# Mutations in a minibinder against the putative sugar kinase YdjH

The target is the putative sugar kinase YdjH from Stappiaceae.

Target sequence: MPTVICAGLITLDAVYDLDAYPQEGSKVRASSARLLPGGGALLAATTIARLGGTARLAGAIGDDLFGQYLRGQMTRRGIDDALVQTLRGEATAHSAIFVTADGERTIVNQRPDHLRDMKLTADVPEFDVVLADTRCCNLAIELFAMANQQGRPAVLDGEAPLPRDLLPFVSHLALSEQGLADFGGKSLSGIAAQNQCWACATRGAAEVQIHDGSTIAPPQVKSLDTLGAGDVWHGAFAFALGDGLNEPDAVEFANTSAALFVSRIGEERFPTYDEVQEKLEN

Starting binder: DSEAALELFEEFASADFGPVDDEEASETNLAQALIALQFFYTAIRNGEIDDEEIEEQIEVLEEKAENADDEIAEEIENFIERLEEMLES

Here is the predicted structure of the unmutated complex.
Amino acid sequence: MPTVICAGLITLDAVYDLDAYPQEGSKVRASSARLLPGGGALLAATTIARLGGTARLAGAIGDDLFGQYLRGQMTRRGIDDALVQTLRGEATAHSAIFVTADGERTIVNQRPDHLRDMKLTADVPEFDVVLADTRCCNLAIELFAMANQQGRPAVLDGEAPLPRDLLPFVSHLALSEQGLADFGGKSLSGIAAQNQCWACATRGAAEVQIHDGSTIAPPQVKSLDTLGAGDVWHGAFAFALGDGLNEPDAVEFANTSAALFVSRIGEERFPTYDEVQEKLEN
Amino acid sequence: DSEAALELFEEFASADFGPVDDEEASETNLAQALIALQFFYTAIRNGEIDDEEIEEQIEVLEEKAENADDEIAEEIENFIERLEEMLES
Repeated sequence: MPTVICAGLITLDAVYDLDAYPQEGSKVRASSARLLPGGGALLAATTIARLGGTARLAGAIGDDLFGQYLRGQMTRRGIDDALVQTLRGEATAHSAIFVTADGERTIVNQRPDHLRDMKLTADVPEFDVVLADTRCCNLAIELFAMANQQGRPAVLDGEAPLPRDLLPFVSHLALSEQGLADFGGKSLSGIAAQNQCWACATRGAAEVQIHDGSTIAPPQVKSLDTLGAGDVWHGAFAFALGDGLNEPDAVEFANTSAALFVSRIGEERFPTYDEVQEKLEN
Repeated sequence: DSEAALELFEEFASADFGPVDDEEASETNLAQALIALQFFYTAIRNGEIDDEEIEEQIEVLEEKAENADDEIAEEIENFIERLEEMLES
């Protein structure tokens, strides 16, 4: 049963279903709305908790209603929020997402100032793995340094823009398509060698490329909703490393977890450990 | 922004957030309630709404919580506590 610290963005996404994108200056009534807890760190923590691991979330929320709602959601999901900081005078990071009848999504987001500069303010409990995104750079560096000193994996959700200050502390660099492009055409093997880390690149349903030249294909599924799939992938990858899987097997576990997630809708989207294992066997 | 926030809050005050059987309608009610309260809170934090108006809206909120679905009522009660803390500062 691994313990994973997930550090980074915590957000609340307000999703509005519209018939069509609003005309500038108009008032439009959505047919429905819902609040989705989001942010890479929160979704990864949710994934780890659902898989049966111990998830510790590190990041920031505002001293507002969205922040309070998100803490309640963390409790409901069995996520340890002791490392979540409430920033006085700040709004919780949030997005407005407009979904039109054709399925197109338009996103407007707002995030607290100084997320990059936030630092640890509490003692860090025991952990097996640290997973971080790129949004809370100083917090991630502090936690990764602790992981390095303990010989534990330091996993970066490598989305663009990617602060280079993180790289000396990373043991496992999981790059998105945009994250890889942020290196200006450098090869994955070159990036791994230069930073002395394990590295891979993910691209939706395409094969995961590993820095040694191997590739690992995800299982084929009917995709119903891809929102958050990358964060589920990173959470499941970190869980698998903490559970003692080697990197190729952890990639396969993460691929399978994300595939199950995108093939579902509703409250049971996040897969259980047994569901992932059953899918891996078939 | 204060007029927009008060208009959104007036829509909140007139809406029916009582329990409903339909899950989508329940989610829409929760989203509508929390979004309205969040933007009203933001206007207060920006100094756009004075203390007297805040006190008046606490009374509206208390009545709304009595008639709301349990989850929404809990969020409204938590919001009232925040407003009371702000009035002390």

All structures and binding outcomes here are computed, and none is measured in the laboratory.

## Arg82Met

The Arg82Met variant is predicted to outperform the starting design in binding the target. In helix 4 of the binder, Arg82 hydrogen-bonds to target Gln68 and the backbone of Asp63. Methionine gives up both bonds and lies against target Asp64, Leu65 and Gln68. A flexible, nonpolar side chain probably suits the surface around Leu65 better than a charged one. This variant becomes the template, the best design so far, on which the next is built.

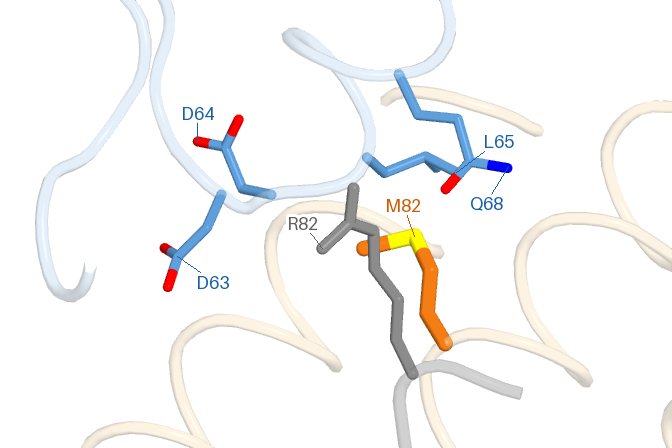
Arg82Met beside target Asp63, Asp64, Leu65 and Gln68, with the old side chain in gray, the new one in orange and target residues in blue. Here and below, any dashes link polar atoms that lie close in one sampled model; a bond that most other predictions lack is treated as absent in the text.

## Glu27Asp and Leu37Ile

The predicted consequence of Glu27Asp with Leu37Ile, both in helix 2, is greatly weakened binding. Binder Glu27 rests against target Arg34, whereas the shorter aspartate only grazes Ala33 and Arg34. Isoleucine retains the contact of Leu37 with target Leu65, but binder Leu34 loses its own contact with that residue. Branching close to the backbone may disturb the local fit, although the two mutations are not separated here. The template is unchanged.

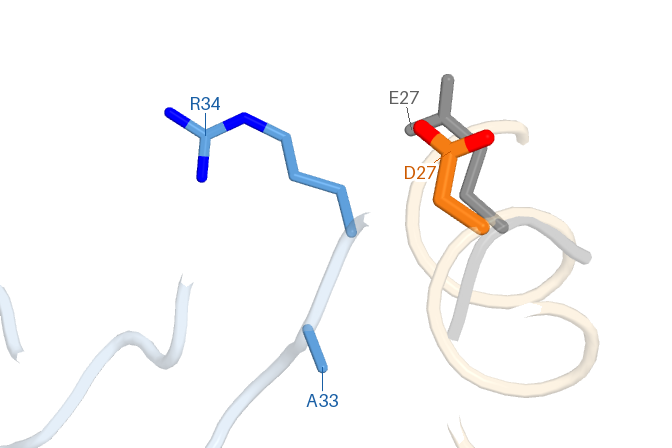
Glu27Asp with target Ala33 and Arg34.

## Glu24Lys and Leu30Phe

Following Glu24Lys and Leu30Phe in helix 2, the binder is predicted to bind more strongly. Binder Leu30 scarcely reaches target Leu35 and Tyr69, while the larger phenylalanine ring packs against both. Lys24 still touches target Ser32 and loses the glutamate's hydrogen bond to it, but no longer places a negative charge near target Asp17. The salt bridge from binder Glu7 to target Lys27 also disappears. Fuller hydrophobic packing, reduced repulsion or both could account for the gain. Both mutations enter the template.

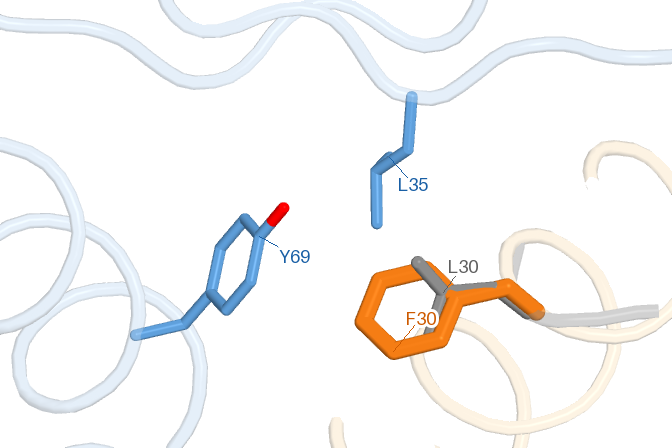
Leu30Phe with target Leu35 and Tyr69.

## Phe30Leu and Ala31Gln

The calculations indicate that Phe30Leu with Ala31Gln strongly disfavors complex formation. No reliable binding pose emerges, so new contacts cannot be assigned. In the template, binder Phe30 meets target Leu35 and Tyr69, and Ala31 sits against the strand residues Ala33, Arg34 and Leu35. Earlier designs dock with leucine at position 30, which makes glutamine the likelier cause: it may be too large for the space between helix 2 and the strand. Neither mutation is kept.

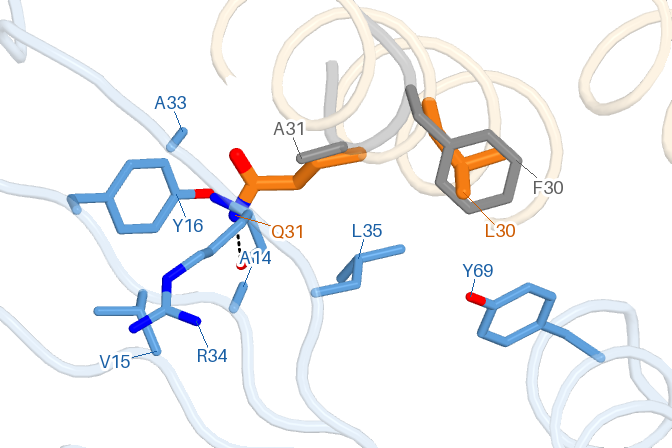
Ala31Gln and Phe30Leu with target Ala14, Val15, Tyr16, Ala33, Arg34, Leu35 and Tyr69.

## Glu11Asp and Gln38Arg

The variant with Glu11Asp and Gln38Arg is predicted to underperform the template by a wide margin, and its placement on the target is uncertain. Binder Glu11, in helix 1, has no persistent target contact. Gln38, in helix 2, packs against target Asp64 and Phe66 and hydrogen-bonds to Asp64 and the backbone of Leu65 and Phe66. Disruption of this network is a plausible cause, but the pair does not isolate it. Both mutations are discarded.

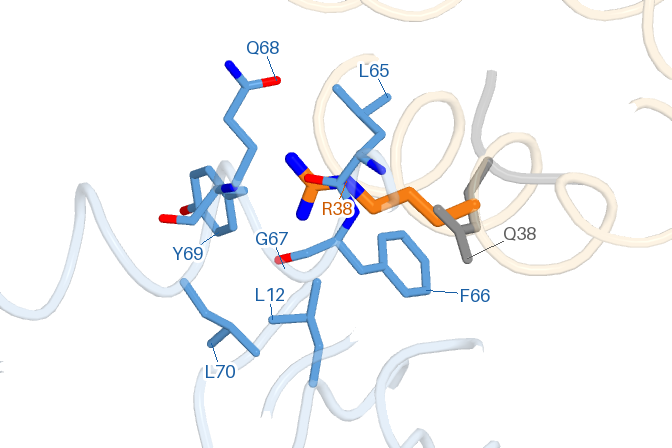
Gln38Arg, with the variant overlaid on the template's pose, near target Leu12, Leu65, Phe66, Gly67, Gln68, Tyr69 and Leu70.

## Ile35Ala

The modelled consequence of Ile35Ala is much weaker binding. Binder Ile35, in helix 2, packs against target Leu35. Alanine loses that contact and only brushes target Phe66. Removing three carbons probably leaves a gap over this hydrophobic surface, so the small side chain that serves at position 31 appears inadequate one helical turn away. The template keeps isoleucine.

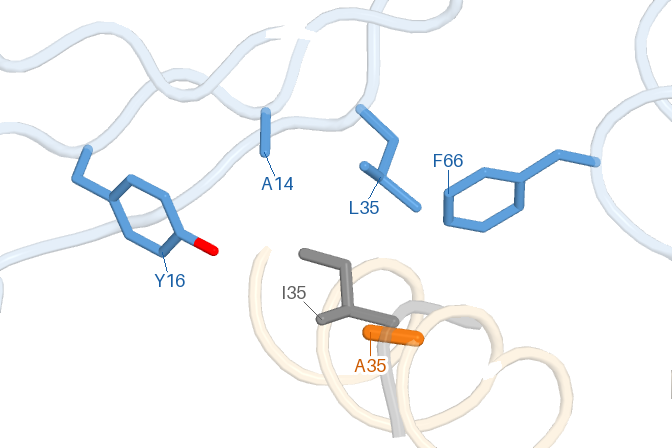
Ile35Ala with target Ala14, Tyr16, Leu35 and Phe66.

## Glu75Lys

Following Glu75Lys, the binder is expected to bind about as strongly as before. Binder Glu75, in helix 4, leans on target Tyr69, whereas lysine finds no stable partner. Elsewhere, binder Ile35 gains contact with target Phe66 and binder Tyr41 with Leu65, while binder Met82 loses Asp64. These shifts may offset one another, or the Tyr69 contact may contribute little. The mutation is not carried forward.

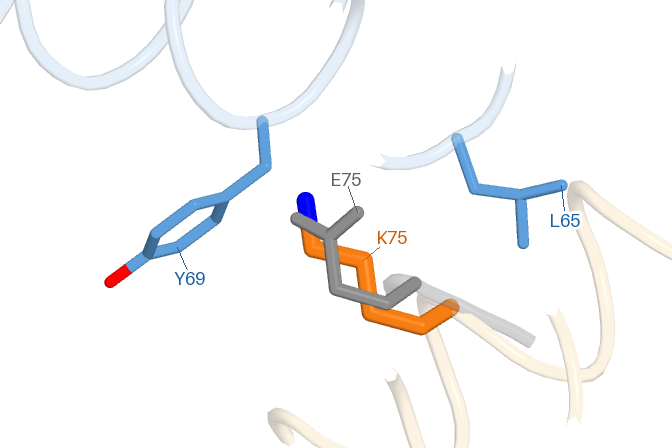
Glu75Lys with target Leu65 and Tyr69.

## Glu7Phe

In the calculations, Glu7Phe strongly disfavors the complex. Neither side chain at this helix 1 position holds a steady target contact, so the contacts do not explain the loss. Binder Glu7 does pair with target Lys27 in the starting design, and a longer-range attraction might persist in the template, but this is conjecture. Glutamate is retained.

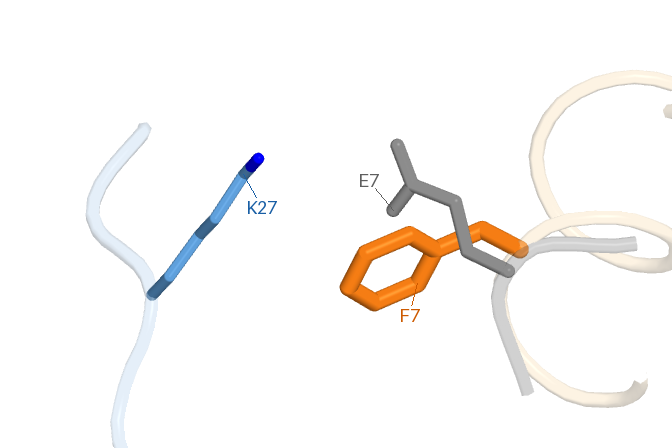
Glu7Phe with target Lys27.

## Glu11Ser

The predicted binding of the Glu11Ser variant falls far below the template's. Binder residue 11 makes no consistent target contact before or after, leaving the cause unresolved. Serine removes a negative charge and favors helices less than glutamate, so an indirect effect is possible. The mutation is rejected.

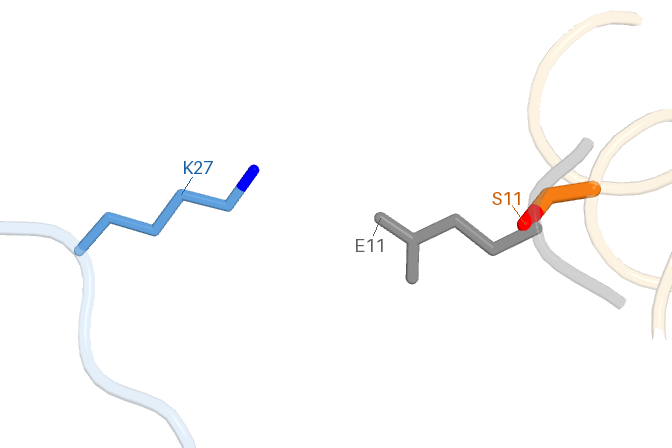
Glu11Ser with target Lys27.

## Gln38Arg

The computed consequence of Gln38Arg alone is severely weakened binding, with no dependable pose. This mutation is therefore sufficient for a loss like that seen with Glu11Asp, without showing that Glu11Asp is harmless. The amide of binder Gln38 can both donate and accept hydrogen bonds, which suits target Asp64 and the exposed backbone of Leu65 and Phe66. Arginine is longer and its side chain only donates, so it probably cannot fit this arrangement despite the nearby negative charge. Gln38 stays.

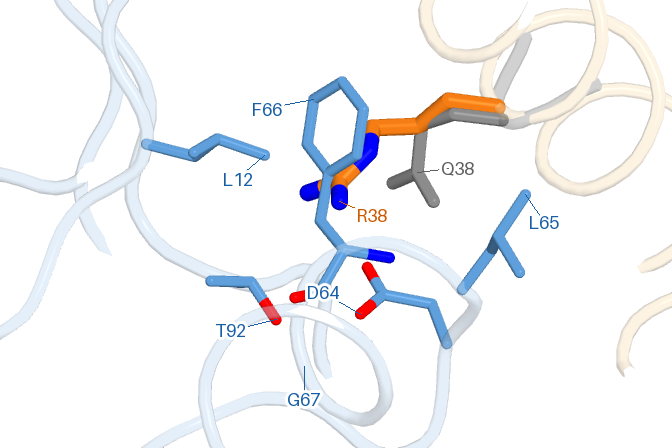
Gln38Arg, superposed on the template's pose, near target Leu12, Asp64, Leu65, Phe66, Gly67 and Thr92.

## Asp1Gly, Glu27Asp, Tyr41Phe and Glu75Gln

Following Asp1Gly, Glu27Asp, Tyr41Phe and Glu75Gln, the binder is predicted to bind more strongly. In helix 2, Phe41 keeps the tyrosine's packing against target Asp64 but lacks the hydroxyl that bonds to the Asp63 backbone. Binder Asp27 maintains contact with target Arg34, and Gln75 only skims target Leu65 and Tyr69. The binder's first residue has no lasting contact in either form.

The contacts offer no clear reason for the gain, and no single mutation can be credited. Removing two negative charges may help opposite a site containing Asp63 and Asp64. The tolerance of Asp27 here also suggests that Leu37Ile drove the earlier paired loss, though the backgrounds differ. All four mutations join the template.

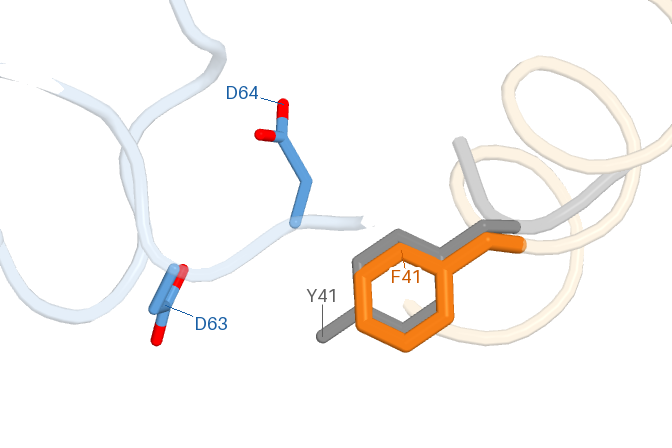
Tyr41Phe with target Asp63 and Asp64.

## Glu77His

The calculations indicate that Glu77His is roughly neutral toward complex formation. Neither glutamate nor histidine at this helix 4 position engages the target, which is consistent with a side chain lying outside the interface. The template remains as it is.

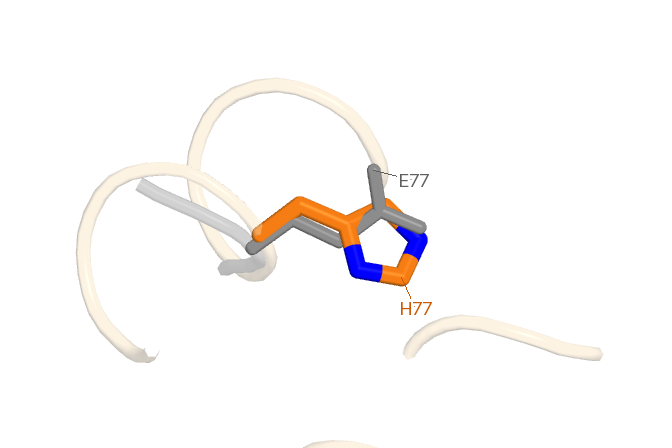
Glu77His, with no target residue near enough to be drawn.

## Leu6Val and Asn67Thr

The predicted binding of the variant with Leu6Val and Asn67Thr parallels that of the template. The positions lie in binder helices 1 and 3, respectively, and neither has a steady target contact before or after. Both new side chains branch close to the backbone, which can strain a helix, but no net cost is apparent. Neither mutation is adopted.

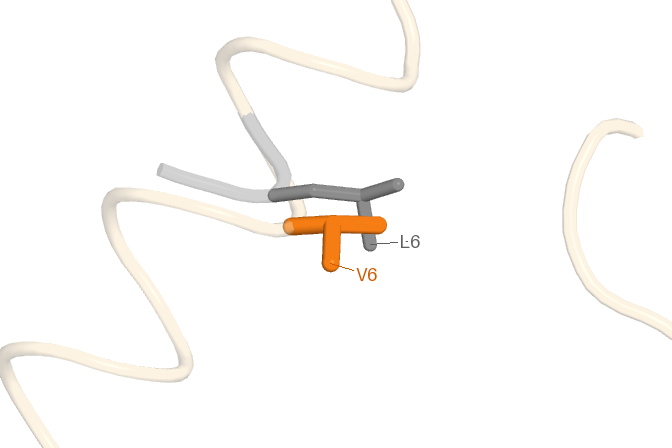
Leu6Val, with no target residue within drawing range.

## Asp27Glu and Phe30Tyr

The predicted consequence of Asp27Glu with Phe30Tyr is weakened binding. Both positions keep their target partners: Arg34 for residue 27, and Leu35 and Tyr69 for residue 30. Binder Thr28 loses its backbone-to-backbone hydrogen bond with target Ala33 and gains contact with Ser32, while binder Ile35 gains Tyr16. Helix 2 thus appears to shift along the target strand, perhaps to accommodate the added hydroxyl or the longer acid. The two effects cannot be separated, and the template stands.

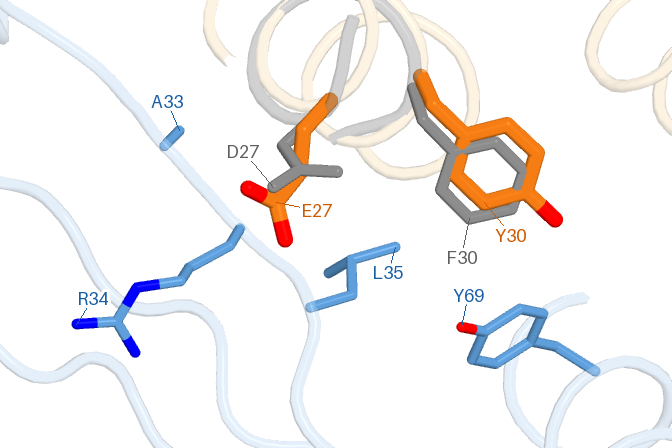
Phe30Tyr and Asp27Glu with target Ala33, Arg34, Leu35 and Tyr69.

## Final design

The best design carries Asp1Gly, Glu24Lys, Glu27Asp, Leu30Phe, Tyr41Phe, Glu75Gln and Arg82Met. It is predicted to bind far better than the starting design, with a confidently modelled interface.

Final binder: GSEAALELFEEFASADFGPVDDEKASDTNFAQALIALQFFFTAIRNGEIDDEEIEEQIEVLEEKAENADDEIAEQIENFIEMLEEMLES

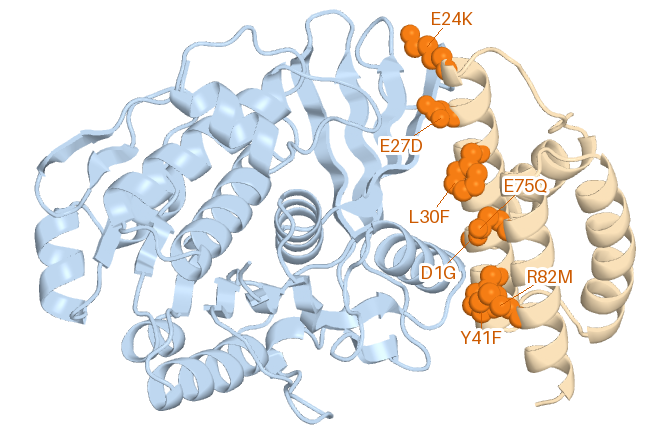
The final complex, with the target in pale blue, the binder in pale orange and side chains that differ from the start as orange spheres.

## What the predictions favor

Binder helix 2 carries most of the interface. The predictions favor nonpolar side chains over target Leu35, Leu65, Phe66 and Tyr69, supplied by binder Phe30, Leu34, Ile35 and Leu37. From helix 4, Phe79 and an uncharged Met82 add packing on target Leu65. Position 31 appears to need a small residue against the target strand, whereas position 35 needs bulk.

Among polar contacts, the predictions favor binder Gln38 for target Asp64 and the adjoining backbone. The final model also pairs binder Thr28 with the backbone of target Ala33, Arg45 with Asp63, and Glu7 once more with Lys27. Lys24, Asp27 and Phe41 accompany predicted gains, though only in combination with other mutations.

The clearest changes to avoid are Gln38Arg, Ile35Ala, Glu7Phe and Glu11Ser, the last two despite showing no change in direct contacts. Ala31Gln, Leu37Ile and Phe30Tyr are also suspect, but each is tested only in a pair.